The starting design was an antibody Fv, made of a heavy chain (HC) and a light chain (LC), set against a helical face of a methyl-accepting chemotaxis protein from Rhodomicrobium. All structures and binding effects described here were computed, not measured.

Target sequence: MPMKLTVADLKSLKALLRYARELIDDAANTSRAADDTARHIRLRSLSRQVDDELDSLAQSLAAAERAAKS

Starting design: VH: QVQLQESGPGLVKPSETLSLTCTVSGGLDVTSFYSWIRQPPGKGLEWIGYIFVGRITKYNPSLKSRVTISVDTAKNQFSLNLNSVTAADTAVYYCARREPDDSSTHSLYLGSEVWGQGTPVTVSS VL: DIVMTQSPLSLPVTPGEPASMSCRSSQSVLSFNSRRRLDWYLQKPGQSPQLLIYLVSNRASGVSDRFSGSGSGTNFTLKISRVEAEDVGVYYCMQSLPRSYTFGPGTKVDIK

Numbering runs sequentially along each chain. Binder residues carry HC or LC, and unprefixed residues belong to the target.

HC Phe33, Tyr50, Phe52 and Ile56 gathered around the target's Tyr19. In CDR-H3, HC Asp102 formed salt bridges with Lys14 and Arg18, and HC His106 hydrogen-bonded to Asp55. LC Arg37 and Arg99 paired with Glu22 and Asp26, respectively.

## Round 1: CDR-H3

For this binder, HC S104G + T105V + S107D + L108G was predicted to hinder binding. HC Ser104 had made a backbone hydrogen bond to Arg18, HC Thr105 had rested on Leu54, and HC Leu108 had covered Arg18 and Tyr19. The variant could not be placed reliably, but the glycines may have loosened the loop.

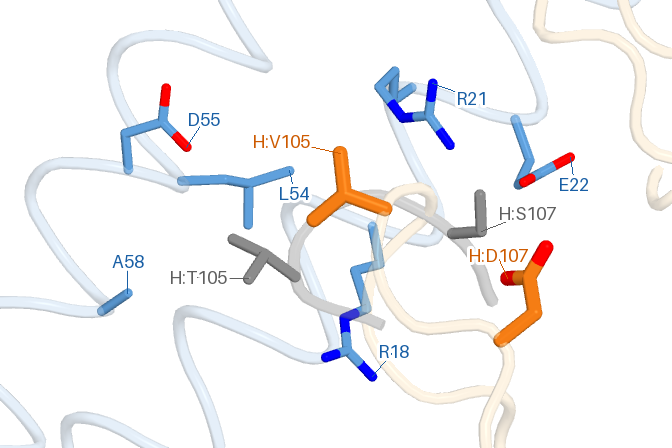
HC T105V and S107D overlaid on the earlier pose near Arg18, Glu22 and Leu54, with old side chains gray, new ones orange and target residues blue. Dashes in these pictures mark polar contacts in a single prediction; the discussion ignores those that don't recur across predictions.

## Round 2: Phenylalanines and light-chain loops

With HC F33V and LC L30F + F32Y + P98S in place, predicted binding fell. HC Phe33 and LC Pro98 had both touched Tyr19, the LC Leu30 backbone had bonded to Asn29, and LC Phe32 had lain against Arg21, Asp25 and Arg44. No dependable pose emerged, though smaller side chains around Tyr19 plausibly left its ring less covered.

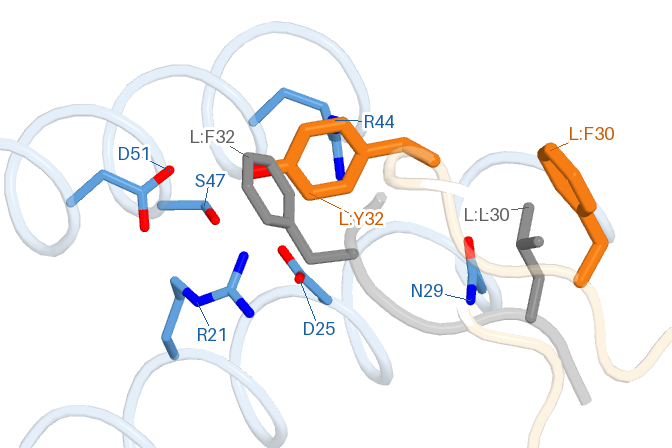
LC F32Y and L30F overlaid on the earlier pose near Arg21, Asp25, Asn29 and Arg44.

## Round 3: HC position 107

With HC S107R, the modelled binder gripped the target worse. The serine had only grazed Arg18, Arg21 and Glu22. The new pose was uncertain, but a long cation may have been crowded or repelled by the target's arginines.

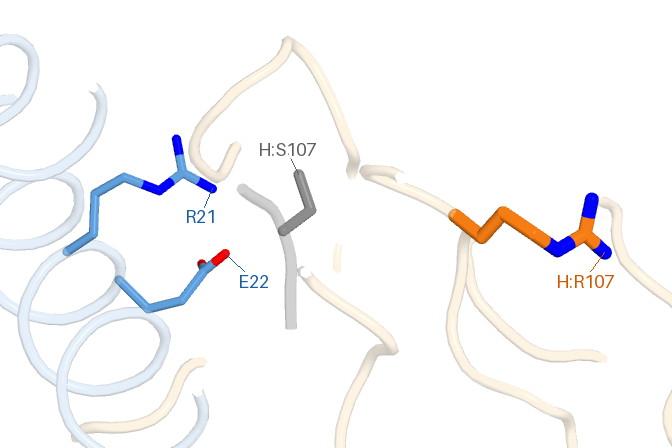
HC S107R overlaid on the earlier pose beside Arg21 and Glu22.

## Round 4: Across the interface

One would expect the variant with HC V30L + Y50L + T105H and LC R99K to bind more weakly than the working design. It removed the HC Tyr50 hydroxyl that could bond to Tyr19 and altered the partners of Leu54 and Asp26. Without a trustworthy pose, the cost could not be apportioned.

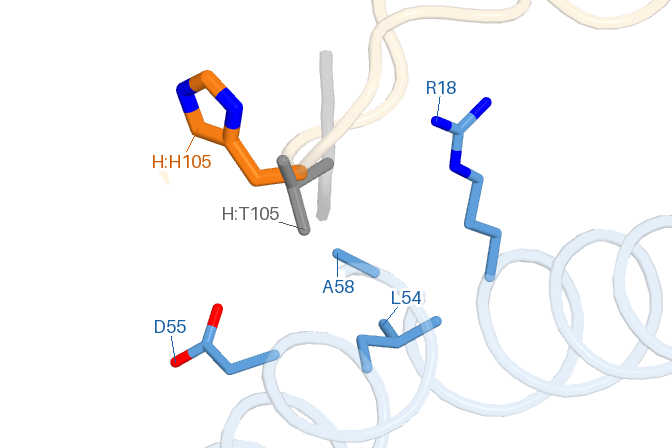
HC T105H overlaid on the earlier pose near Leu54, Asp55 and Ala58.

## Round 5: HC position 55

The computed effect of HC R55F was unfavorable for binding. This CDR-H2 arginine had only brushed Leu16, and the variant had no well-defined placement. The contacts did not explain the loss.

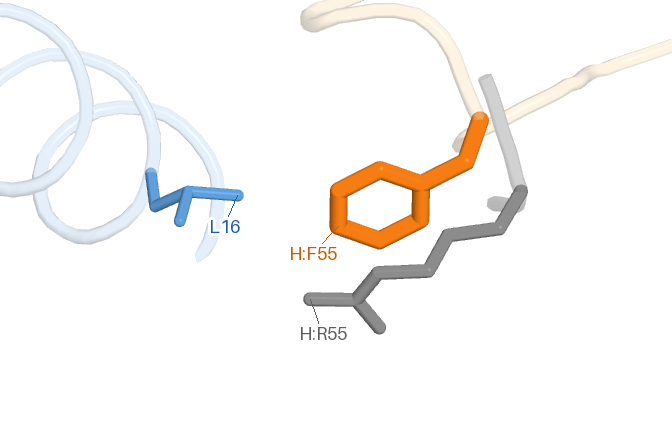
HC R55F beside Leu16.

## Round 6: CDR-H3 and CDR-L3

The variant with HC S104G + T105S and LC P98K behaved in the model as a compromised binder. It trimmed the side chains near Arg18 and Leu54 and replaced the proline lying on Tyr19 and Glu22. Its position was unresolved, but glycine and the loss of proline could both have made the loops more flexible.

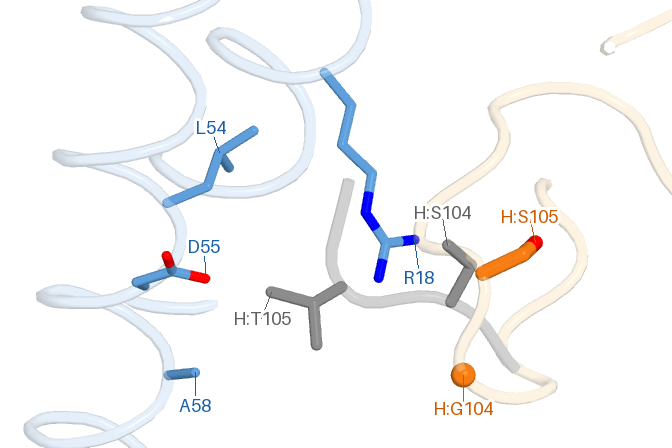
HC T105S and S104G overlaid on the earlier pose near Arg18 and Leu54.

## Round 7: CDR-H3 and CDR-L1

For this binder, HC P100E + D101S with LC S31L was predicted to help binding. LC Ser31 had scarcely reached Glu22 and Asn29, whereas leucine lay across Glu22, Asp25 and Asp26. Even acidic side chains have methylene groups against which a leucine can rest.

HC Glu100 made a backbone hydrogen bond to Arg18 that the proline had not, although its charge sat near Glu22. HC Ser101, like the aspartate, only skimmed Arg18. LC Arg35 gained a salt bridge to Glu22 while approaching the like-charged Arg21. The HC Ser104 bond to Arg18 was lost, as were the contacts of HC Thr105 with Leu54 and HC Leu108 with Tyr19. No single substitution could be credited, and all three entered the working design.

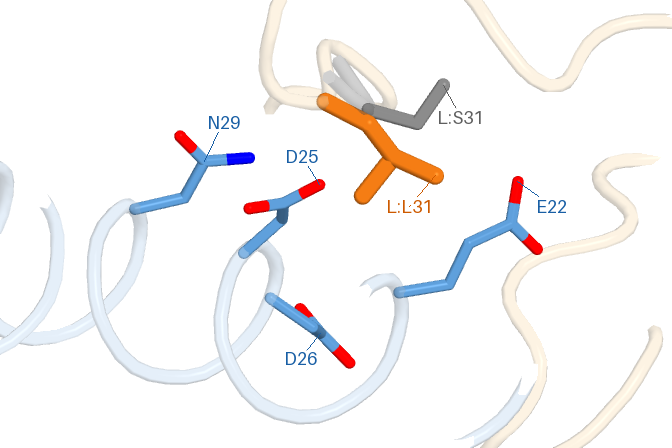
LC S31L with Glu22, Asp25, Asp26 and Asn29.

## Round 8: The heavy-chain loops

With HC V30I + I56V + E100P in place, computed binding fell. HC Ile30 reached Ser12 and HC Val56 still met Tyr19, but restoring proline removed the backbone bond from HC position 100 to Arg18. HC Ser104 and Ser107 bonded to Arg18 instead, while HC Asp102 lost its salt bridge to it. This exchange may have been a poor one, though the proline was not tested alone.

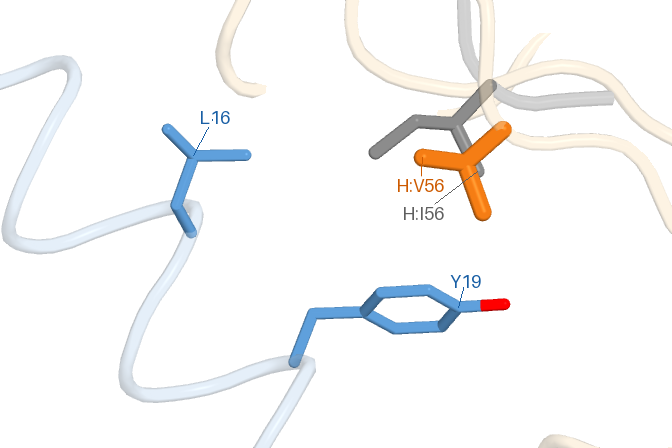
HC I56V with Leu16 and Tyr19.

## Round 9: HC position 53

With HC V53N, the binder was predicted to grip the target better. Valine had simply leaned on Leu16. Asparagine kept that contact and added a hydrogen bond to Ser12, the likely source of the gain: a small amide suits a spot where a hydroxyl adjoins a nonpolar surface. The substitution was carried forward.

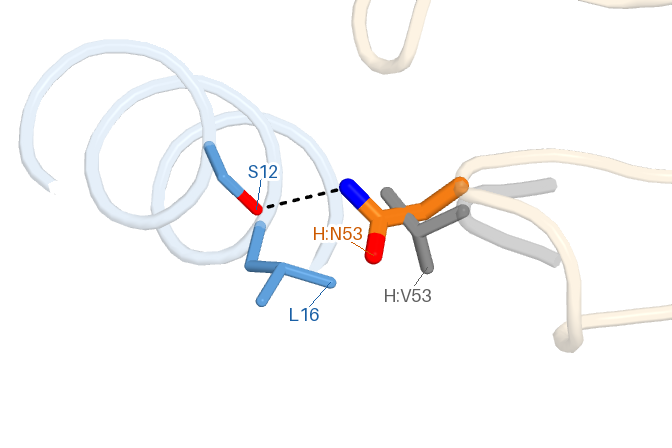
HC V53N with Ser12 and Leu16.

## Round 10: Around Tyr19 and Glu22

One would expect the variant with HC I56R + S101G and LC L31N + P98V to bind far more weakly. HC Ile56 had touched Tyr19, LC Leu31 had spanned the acidic patch, and LC Pro98 had met Tyr19, Glu22 and Leu23. No credible pose was found, but turning the isoleucine and leucine into polar residues probably sacrificed useful packing.

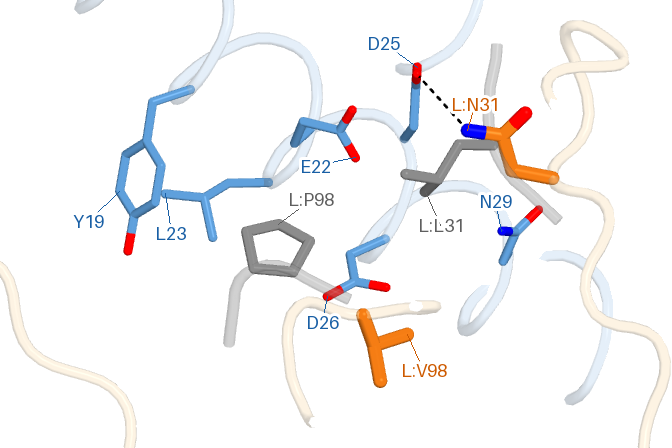
LC L31N and P98V near Tyr19, Glu22, Leu23, Asp25 and Asp26.

## Round 11: Polar and charged contacts

The predicted effect of HC Y50I + D102W + L108Q with LC R35W was strongly unfavorable. The replaced residues had supplied the hydrogen bond to Tyr19 and salt bridges to Arg18 and Glu22. Isoleucine and tryptophan could not reproduce these, a plausible explanation, although the new arrangement remained unknown.

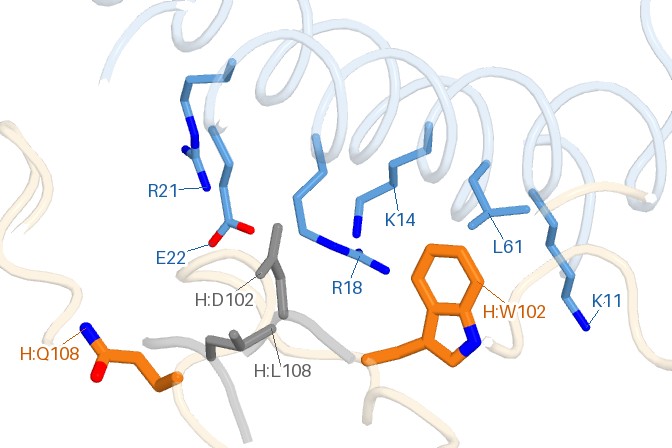
HC D102W and L108Q overlaid on the earlier pose near Lys14, Arg18 and Glu22.

## Round 12: CDR-H2 and the light chain

The variant with HC N53D + I56Y and LC L31E + R99I was modelled as a compromised binder, and its pose shifted. HC Asp53 lost the Ser12 bond and most contact with Leu16, while HC Tyr56 stayed on Tyr19. LC Glu31 left the acidic patch, perhaps repelled, and made a backbone bond to Arg44. LC Ile99 touched Leu23 and Asp26 but could form no salt bridge.

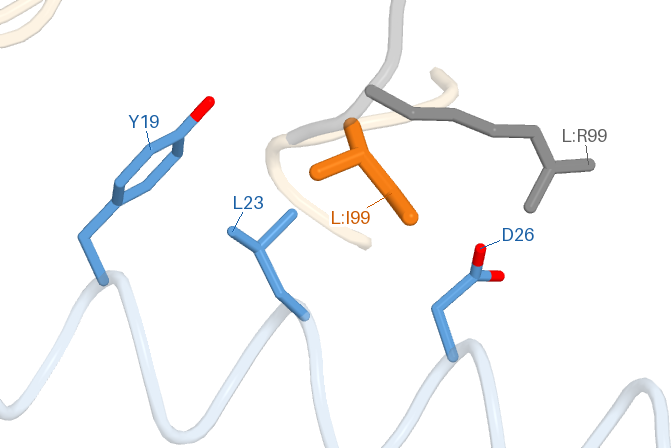
LC R99I with Tyr19, Leu23 and Asp26.

## Round 13: CDR-H2 and CDR-L3

For this binder, HC Y50D + N53L with LC P98A was predicted to hinder binding severely. The substitutions removed an aromatic partner of Tyr19, the amide that bonded to Ser12, and the proline beside Leu23. Any of these might have mattered, and the model settled on no clear pose.

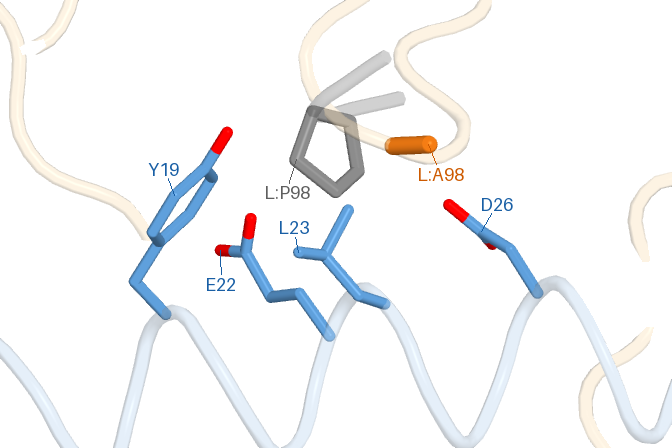
LC P98A near Tyr19, Glu22, Leu23 and Asp26.

## Round 14: HC position 50

With HC Y50L in place, predicted binding fell. Tyrosine had both pressed against Tyr19 and hydrogen-bonded to it, whereas leucine made no lasting target contact. LC Pro98 also lost Tyr19, and backbone bonds to Arg18 and Asp25 disappeared, despite a new salt bridge from LC Arg35 to Asp25. Tested alone, this substitution suggested that hydrophobicity could not replace tyrosine's reach and hydroxyl.

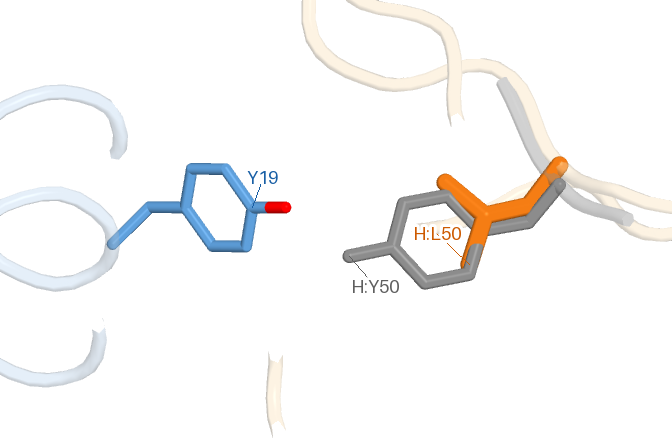
HC Y50L beside Tyr19.

## Round 15: CDR-H1, CDR-H3 and CDR-L1

With HC V30S + G111I and LC F32R + N33S, the modelled binder gripped the target better. HC Ser30 turned a simple contact with Ser12 into a hydrogen bond. LC Phe32 had lain against Asp25, Arg48 and Asp51, with a backbone bond to Asp25. Arginine instead formed salt bridges to both aspartates and a hydrogen bond to Ser47, which plausibly outweighed its closeness to Arg21.

HC position 111 and LC position 33 stayed clear of the target. Elsewhere, HC Tyr109 met Arg18 and the LC Leu31 backbone bonded to Asn29, while LC Arg35 lost its salt bridge to Glu22 and HC Asp102 packed less against Arg18. All four substitutions joined the working design, their separate contributions unknown.

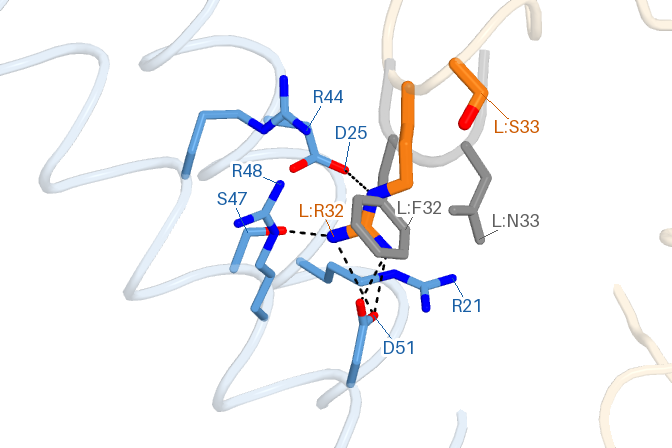
LC F32R and N33S near Arg21, Asp25, Ser47 and Asp51.

## Round 16: Beside Tyr19 and the acidic patch

One would expect the variant with HC Y50W and LC R37H + L97F + P98K to bind more weakly than the working design. HC Trp50 hardly reached Tyr19, LC His37 lost the salt bridge to Glu22, and LC Lys98 traded Glu22 and Leu23 for Asp26. LC Phe97 remained peripheral. The pose shifted, giving LC Arg99 a salt bridge to Glu22 but separating HC Phe33 from Tyr19 and HC Ser30 from Ser12. A larger ring was apparently no substitute for tyrosine, though it was not tested alone.

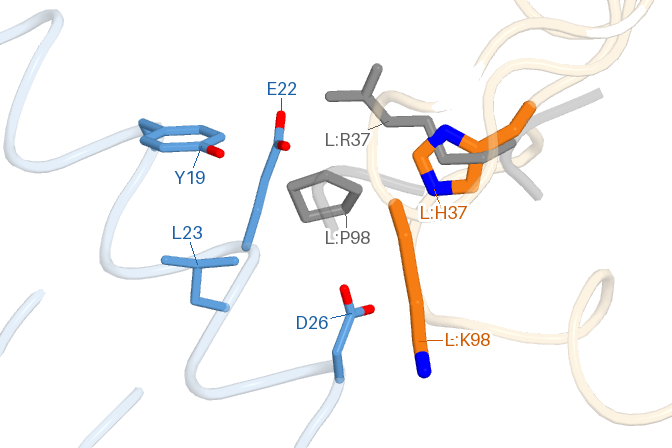
LC P98K and R37H near Tyr19, Glu22, Leu23 and Asp26.

## What the target favors

The best design came from round 15 and carried HC V30S + V53N + P100E + D101S + G111I and LC S31L + F32R + N33S. It was predicted to bind far better than the starting design, with moderate confidence in its interface.

Final design: VH: QVQLQESGPGLVKPSETLSLTCTVSGGLDSTSFYSWIRQPPGKGLEWIGYIFNGRITKYNPSLKSRVTISVDTAKNQFSLNLNSVTAADTAVYYCARREESDSSTHSLYLISEVWGQGTPVTVSS VL: DIVMTQSPLSLPVTPGEPASMSCRSSQSVLLRSSRRRLDWYLQKPGQSPQLLIYLVSNRASGVSDRFSGSGSGTNFTLKISRVEAEDVGVYYCMQSLPRSYTFGPGTKVDIK

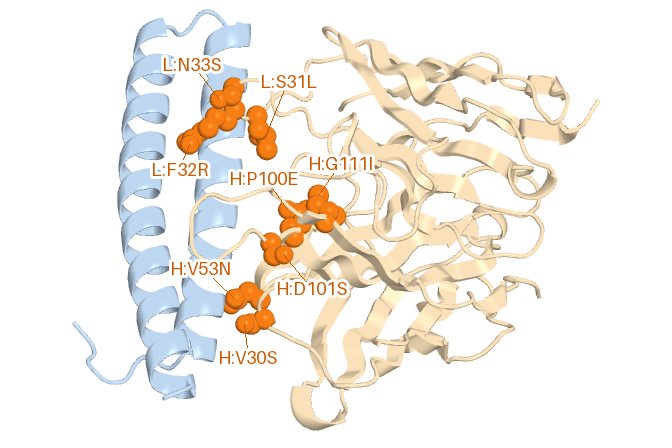
The final complex, with the target pale blue, the binder pale orange and side chains that differ from the start as orange spheres.

The predictions favored surrounding Tyr19 with aromatic and aliphatic side chains at HC 33, 52 and 56, and above all keeping tyrosine at HC 50. Near Ser12 they favored small hydrogen-bonding residues: asparagine at HC 53 and, less certainly, serine at HC 30. Charges were best matched locally, with HC Asp102 facing Lys14 and Arg18, and LC Arg32, Arg37 and Arg99 facing the acidic Glu22, Asp25, Asp26 and Asp51. LC Leu31 and Pro98 supplied packing along that patch, and HC His106 bonded to Asp55.

The clearest substitutions to avoid were HC Y50L, S107R and R55F, each predicted to weaken binding on its own. Combinations that replaced LC Pro98, put glycine into CDR-H3 or removed the salt-bridging residues at HC 102, LC 37 or LC 99 were also disfavored, though the blame could not be assigned to single positions.